Mutations in a minibinder against a bacterial GIY-YIG protein

The target is a GIY-YIG domain-containing protein from bacteria.

Target sequence: MFFIYIIFSAKVCRKYIGQTEDLALRLEQHNSNFYKSYTNNKGPWVLIHFECYETRSEALRREKYLKSGAGRDWIKLTYSV

Starting binder sequence: QSREEAREERRREGLEFYEKQFKEPLEEQAKYSPNSKKEMERIIAKILENPKNQEIAKDYYKFLASQ

Backbone model:
Amino acid sequence: MFFIYIIFSAKVCRKYIGQTEDLALRLEQHNSNFYKSYTNNKGPWVLIHFECYETRSEALRREKYLKSGAGRDWIKLTYSV
Amino acid sequence: QSREEAREERRREGLEFYEKQFKEPLEEQAKYSPNSKKEMERIIAKILENPKNQEIAKDYYKFLASQ
């Protein structure tokens, strides 16, 4: 199973769109200082949306849509962010 | 049992927050695949096993209400 997800930080008023095969682990990684990535110190991150797909191709197409201008409009309409 | 009841009640409270957030996506997924809906519900439950995620969700809802 392939997950497409959107997380949000009220601290920095940013959303992040990603894909993973293990969503619970990925959320913990975003909310941990363990990786010292560019998302570090911008938490806490809340999961506001996710979708589950059986194939990588389906998940990739959805991710590209969500990262497009039309996708951003859809997210703002749906979640007010 | 009261400790277990308290843990179960916290899980139910956290699940209620996330169910409101994901109500429409879960209903849409059920049209395509009942297995996809079950998988989404399983992921929400696993996320809520960590109490920090419940607290983060409550803070997010407070932020939205303040907009």

All structures here are generated by a model, and all effects on binding are predicted from those structures rather than measured.

Round 1 takes the starting binder as the template and mutates M to L at position 40 and N to Y at position 50. M40, in helix 2, rests on target F50, while the loop residue N50 hydrogen-bonds to target E28. In this variant, predicted binding is far weaker, and the template stays. No reliable bound arrangement emerges, so neither mutation can be singled out.

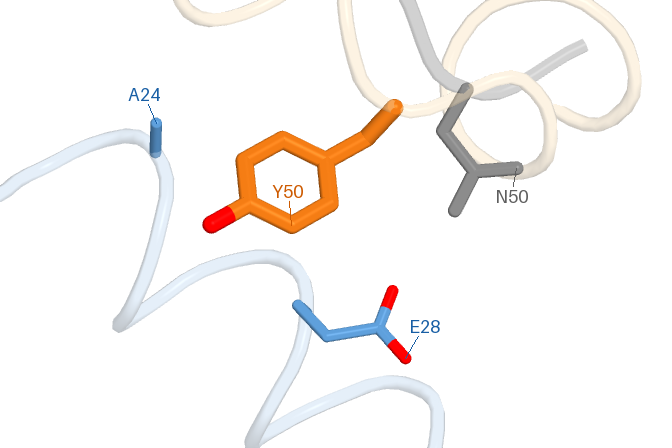
N to Y at position 50 with target A24 and E28, showing the old side chain in gray, the new one in orange and target residues in blue. Each close-up shows one of several predicted models, with close polar atoms joined by dashes; only those that persist from model to model count as bonds in the text.

Round 2 mutates F to Y at position 22 and E to F at position 39. F22, in helix 1, lies across target L47, I48, H49 and F50; E39, in helix 2, touches target M1, F3 and C52. With both mutations, the binder is expected to bind far less avidly. Its placement becomes too uncertain to reveal why.

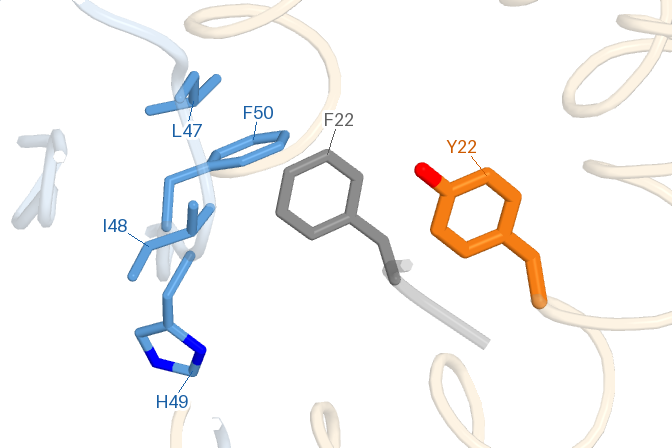
F to Y at position 22, overlaid on the template's pose, with target L47, I48, H49 and F50.

Round 3 mutates only E to Q at position 39, beside target M1, F3 and C52. This likely disfavors complex formation. Glutamine keeps the shape of glutamate without its charge, so the charge may matter, but there is no dependable structure to confirm it.

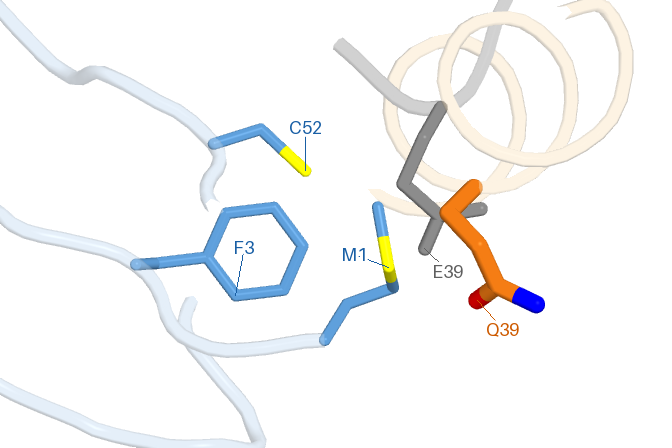
E to Q at position 39, with target M1, F3 and C52.

Round 4 mutates F to V at position 22 and L to Y at position 64. F22 covers the target strand from L47 to F50, whereas L64, in helix 3, only grazes target Y79. The variant is dropped, as its predicted binding is far worse. The model cannot place it with confidence. Valine may be too short to reach the strand, though either mutation could be responsible.

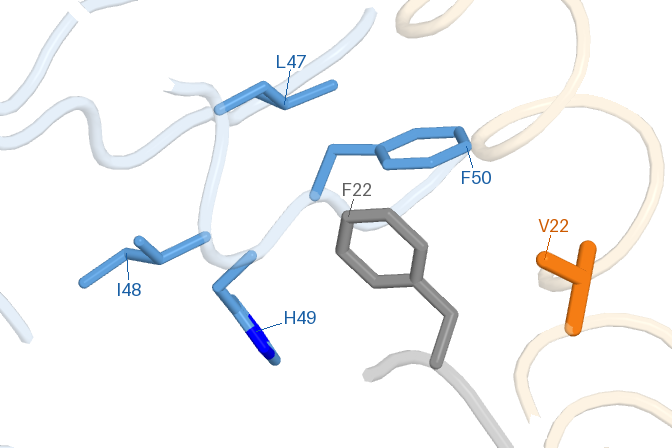
F to V at position 22, overlaid on the template's pose, with target L47, I48, H49 and F50.

Round 5 mutates P to K at position 25 and L to I at position 26, both in helix 1. P25 brushes target H49 and Y79, and L26 has no lasting contact. Once the binder acquires the pair, the complex is predicted to be far more stable, and this becomes the template.

K25 now lies against target H49, and I26 against target F50. Binder Y18 settles onto target V46 and L47, hydrogen-bonding to the L47 backbone. Meanwhile, binder Q21 stops packing against target I48, and binder E39 leaves target F3 and C52. Proline lacks the amide hydrogen that a regular helix needs, so its removal may let helix 1 follow the target strand more closely. The two mutations are not tested apart, however.

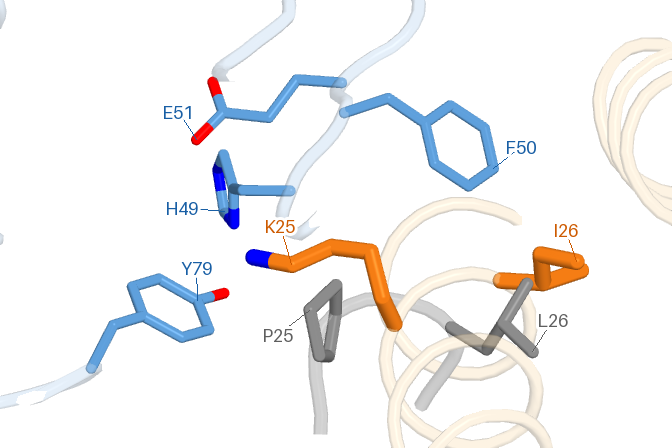
P to K at position 25 and L to I at position 26, with target H49, F50, E51 and Y79.

Round 6 mutates Y to F at position 18, where tyrosine contacts target V46 and L47 and bonds to the L47 backbone. In this variant, the computed association is weaker than in the template. Phenylalanine only skims those residues, suggesting that the hydroxyl both supplies the hydrogen bond and holds the ring in place.

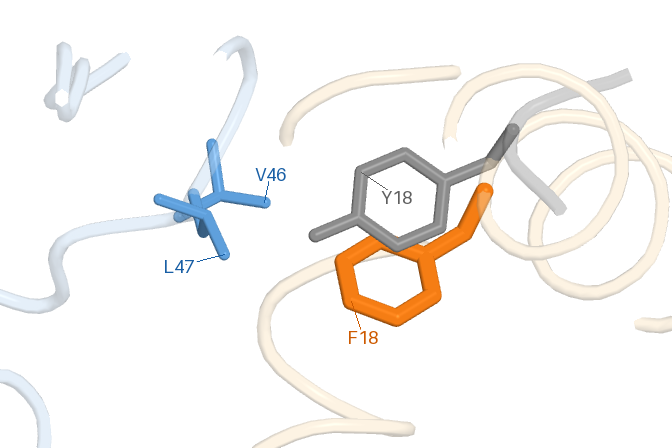
Y to F at position 18, with target V46 and L47.

Round 7 mutates Q to I at position 29 and Y to L at position 60. Q29, in helix 1, hydrogen-bonds to the backbone of target C52; Y60, in helix 3, covers target F8, V46 and I48. So altered, the binder may well bind far less avidly, according to the prediction. No trustworthy pose results. Leucine may cover the hydrophobic patch poorly, but its share of the loss is unknown.

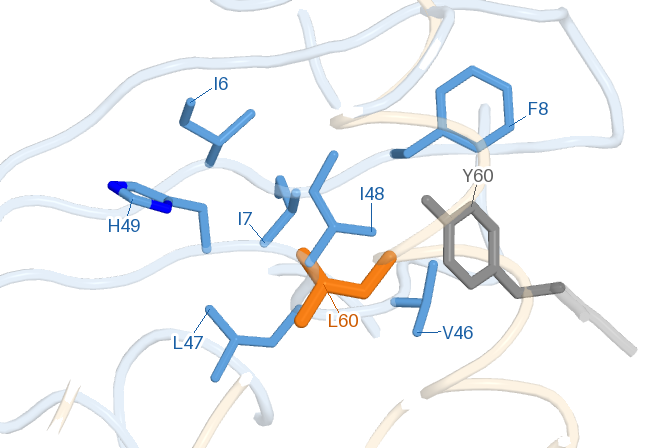
Y to L at position 60, overlaid on the template's pose, with target I6 to F8 and V46 to H49.

Round 8 mutates F to M at position 22, replacing the ring that spans target L47 to F50. The mutation likely favors complex formation and joins the template. M22 touches only target I48 and F50, but binder S36 now reaches target C52 and binder E39 reaches target M1 and F3, while binder S33 loses a hydrogen bond to target E54. A slimmer, flexible hydrophobic side chain may allow helix 2 to seat better.

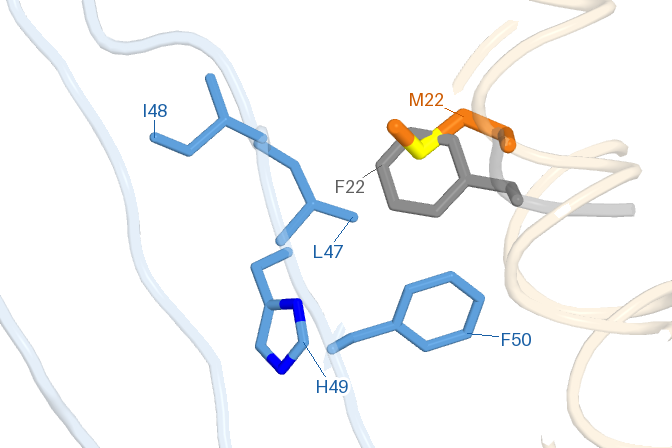
F to M at position 22, with target L47, I48, H49 and F50.

Round 9 mutates Y to R at position 60, over target F8, V46 and I48. This variant is one to drop, with far worse modelled binding. Arginine keeps target V46 and I48 and hydrogen-bonds to the backbone of target Y79, but loses F8. The new bond probably cannot repay the lost aromatic contact and the cost of putting a charge on a nonpolar surface.

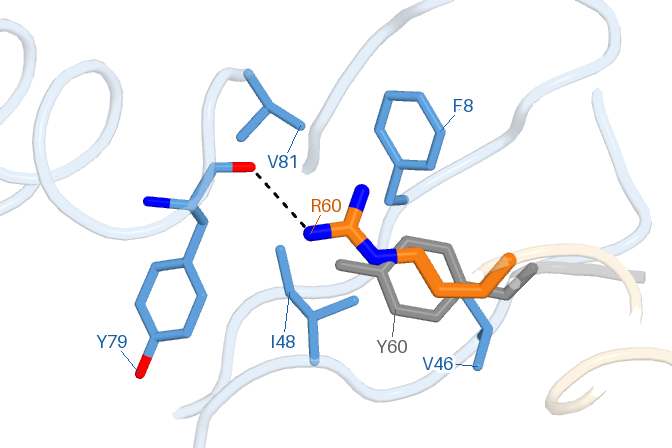
Y to R at position 60, with target F8, V46, I48, Y79 and V81.

Round 10 mutates K to L at position 46 and N to L at position 50. K46, in helix 2, leans on target A24, and N50 hydrogen-bonds to target E28. If the binder takes both, the complex is expected to be about as stable as before, so the template stays. Both leucines make only glancing contact, and binder K52 forms a salt bridge with target E28. Either the old contacts contribute little or the bridge compensates.

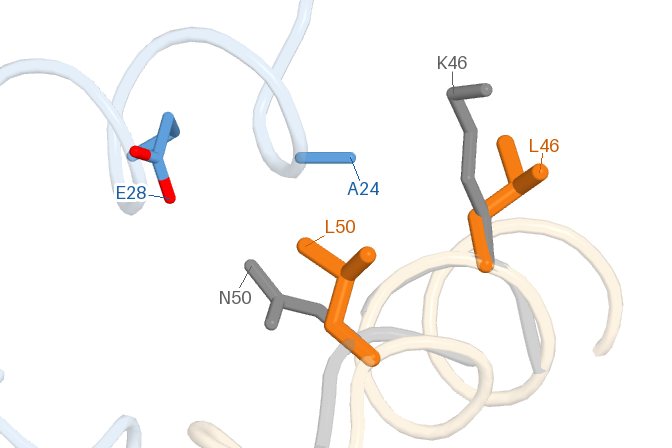
K to L at position 46 and N to L at position 50, with target A24 and E28.

Round 11 mutates Q to A at position 29, where glutamine lies along target E51 and C52 and bonds to the C52 backbone. In the alanine variant, the predicted hold on the target is weaker. A29 keeps no steady contact, and binder E39 loses target M1. A methyl group appears too short to bridge the gap to the strand.

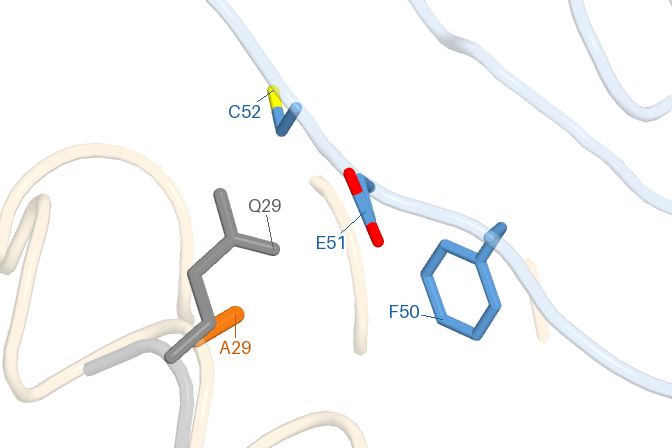
Q to A at position 29, with target F50, E51 and C52.

Round 12 mutates M to Y at position 22, next to target I48 and F50. With tyrosine here, the binder is predicted to bind much less avidly. Y22 touches target L47 and F50 and hydrogen-bonds to the L47 backbone, while binder Y18 loses that same bond along with its packing. The tyrosines seem to compete for one site, so a new hydrogen bond need not be a net gain.

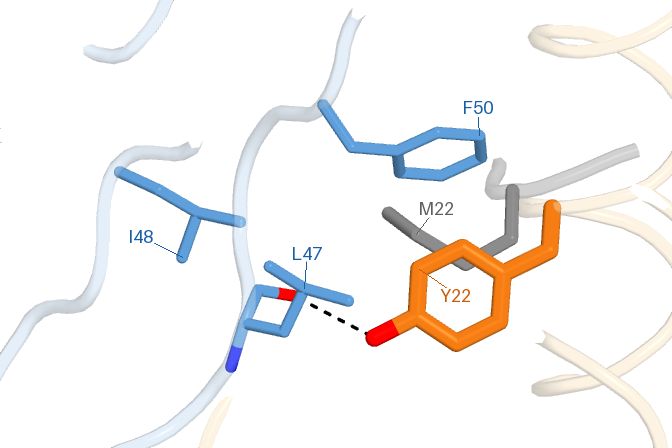
M to Y at position 22, with target L47, I48 and F50.

Round 13 combines M to Y at position 22 with Y to F at position 60. In the template, M22 meets target I48 and F50, and Y60 meets target F8, V46 and I48. The pair is predicted to strongly disfavor complex formation. Y22 again bonds to target L47, and F60 retains the old ring's partners. Since Y22 alone produces a large loss, the result says little about the hydroxyl of Y60.

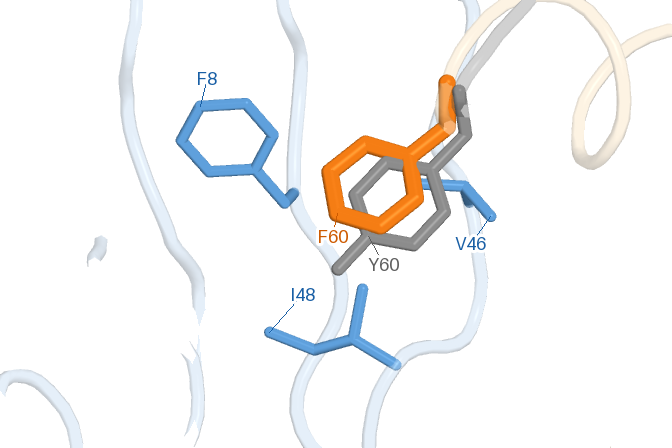
Y to F at position 60, with target F8, V46 and I48.

Round 14 mutates I to N at position 43, in helix 2, where isoleucine sits against target F3 and L23. The variant is a keeper: it is predicted to bind better and becomes the template. Asparagine preserves that packing and adds hydrogen bonds to the backbone of target L23 and A24. These residues begin a helix, where backbone amides lack their usual partners, so N43 plausibly caps it. Binder N35, M40 and I47 also gain packing with target E54, F3 and L23 respectively, although binder M22 leaves target I48.

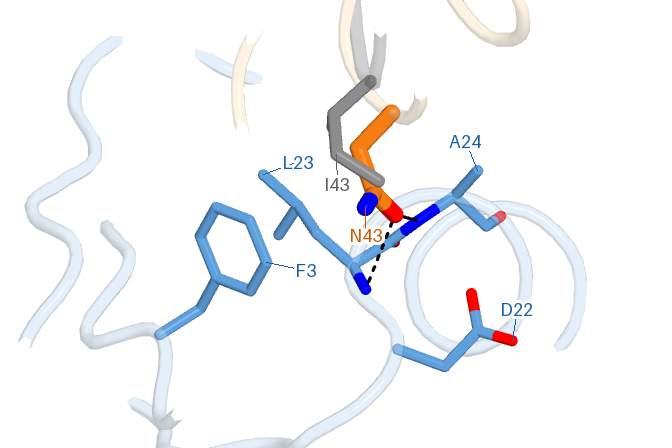
I to N at position 43, with target F3, D22, L23 and A24.

Round 15 mutates E to I at position 39 and N to M at position 43. E39 touches target M1 and F3; N43 touches target F3 and L23 and bonds to the L23 and A24 backbone. Should the binder acquire both, the modelled complex is less stable. The packing at both positions survives, but the backbone bonds vanish and binder N35 releases target E54. Those polar losses may explain the decline, as may removing the charge at position 39.

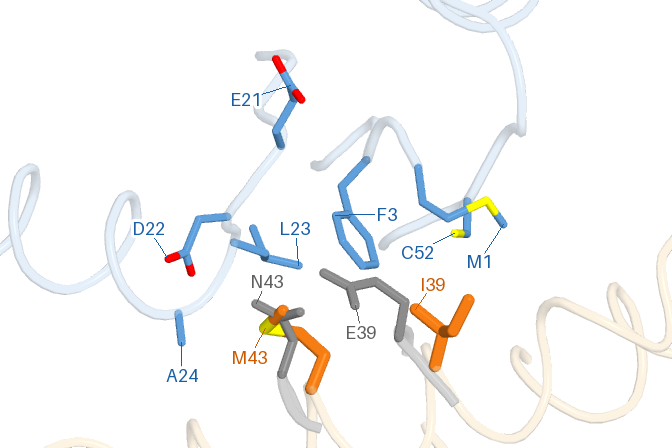
E to I at position 39 and N to M at position 43, with target residues including M1, F3, L23 and A24.

Round 16 mutates Q to R at position 29 and K to E at position 46. Q29 now bonds to the backbone of target F50 and C52 and touches E51, while K46 rests on target A24. In this variant, predicted binding is about as strong as in the template, which is retained. R29 makes a salt bridge with target E51 and a hydrogen bond to target Y53, perhaps offsetting the lost backbone bonds. E46 still touches target A24 despite the reversed charge.

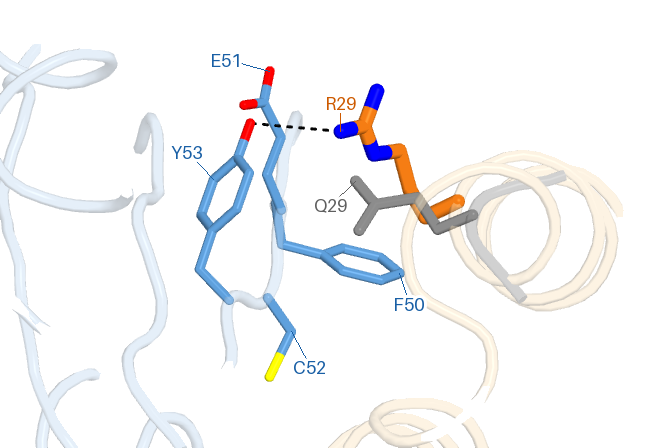
Q to R at position 29, with target F50, E51, C52 and Y53.

Round 17 mutates Q to L at position 29, opposite target F50, E51 and C52. With leucine, the binder is expected to bind much as before, and the template keeps glutamine. L29 packs against target F50 and E51, and binder K25 gains a hydrogen bond to target H49. Set beside alanine, this suggests that reaching the strand matters more than the kind of contact made.

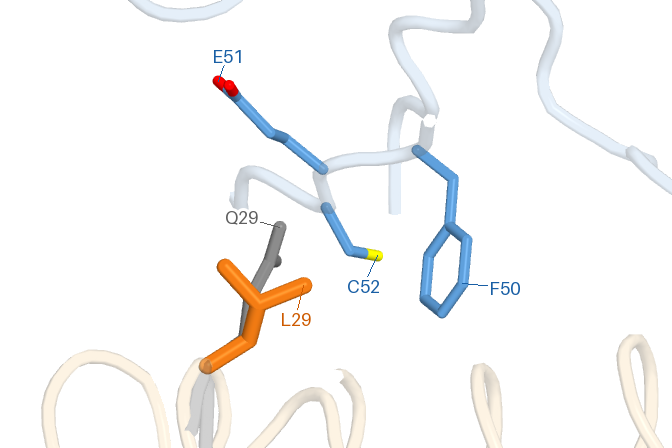
Q to L at position 29, with target F50, E51 and C52.

Round 18 mutates I to V at position 44, a helix 2 residue in contact with target F50. This likely leaves complex formation about the same and is not carried forward. Valine still reaches the ring, so isoleucine's extra methyl group seems dispensable.

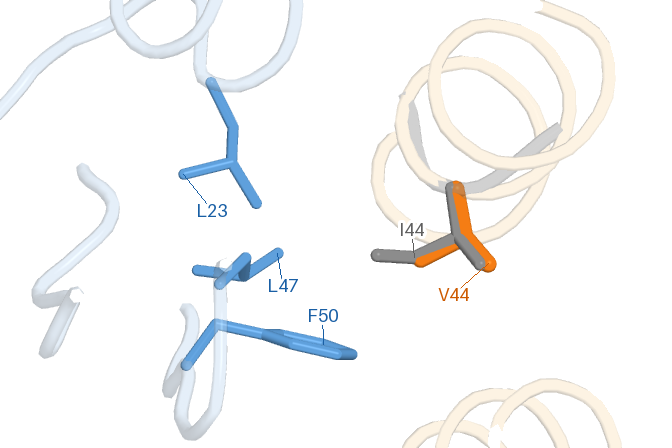
I to V at position 44, with target L23, L47 and F50.

The best design of the series is the round 14 template, carrying P to K at position 25, L to I at position 26, F to M at position 22 and I to N at position 43. Its interface is confidently modelled, and its predicted binding is far better than that of the starting binder.

Final binder sequence: QSREEAREERRREGLEFYEKQMKEKIEEQAKYSPNSKKEMERNIAKILENPKNQEIAKDYYKFLASQ

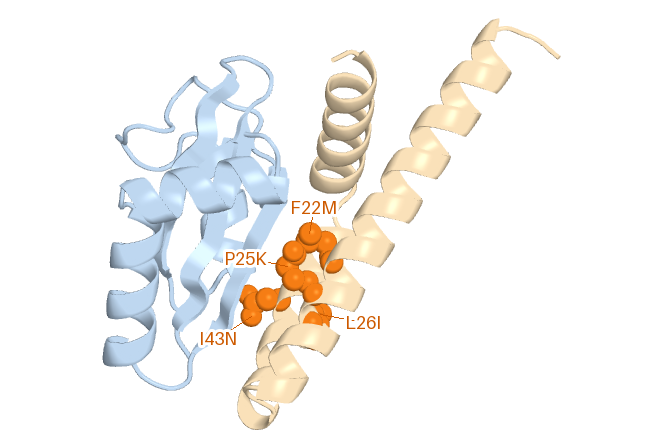
The whole final complex, with the target in pale blue, the binder in pale orange and side chains that differ from the start as orange spheres.

Against this target, the predictions favor covering hydrophobic surfaces while hydrogen-bonding to the exposed backbone beside them. Binder M22, K25, I26, M40 and I44 gather around target F50, and binder Y60 and F63 lay aromatic rings on the patch around target F8. The preferred polar anchors are tyrosine at position 18, for the backbone of target L47, and asparagine at position 43, for that of target L23 and A24. Position 22 does best with flexible methionine, and K25 with I26 is much preferred to proline with leucine. Position 29 appears to need reach, while positions 44, 46 and 50 tolerate some change.

The predictions argue against tyrosine at position 22, arginine at position 60, alanine at position 29, removing the hydroxyl at position 18, and neutralizing the glutamate at position 39.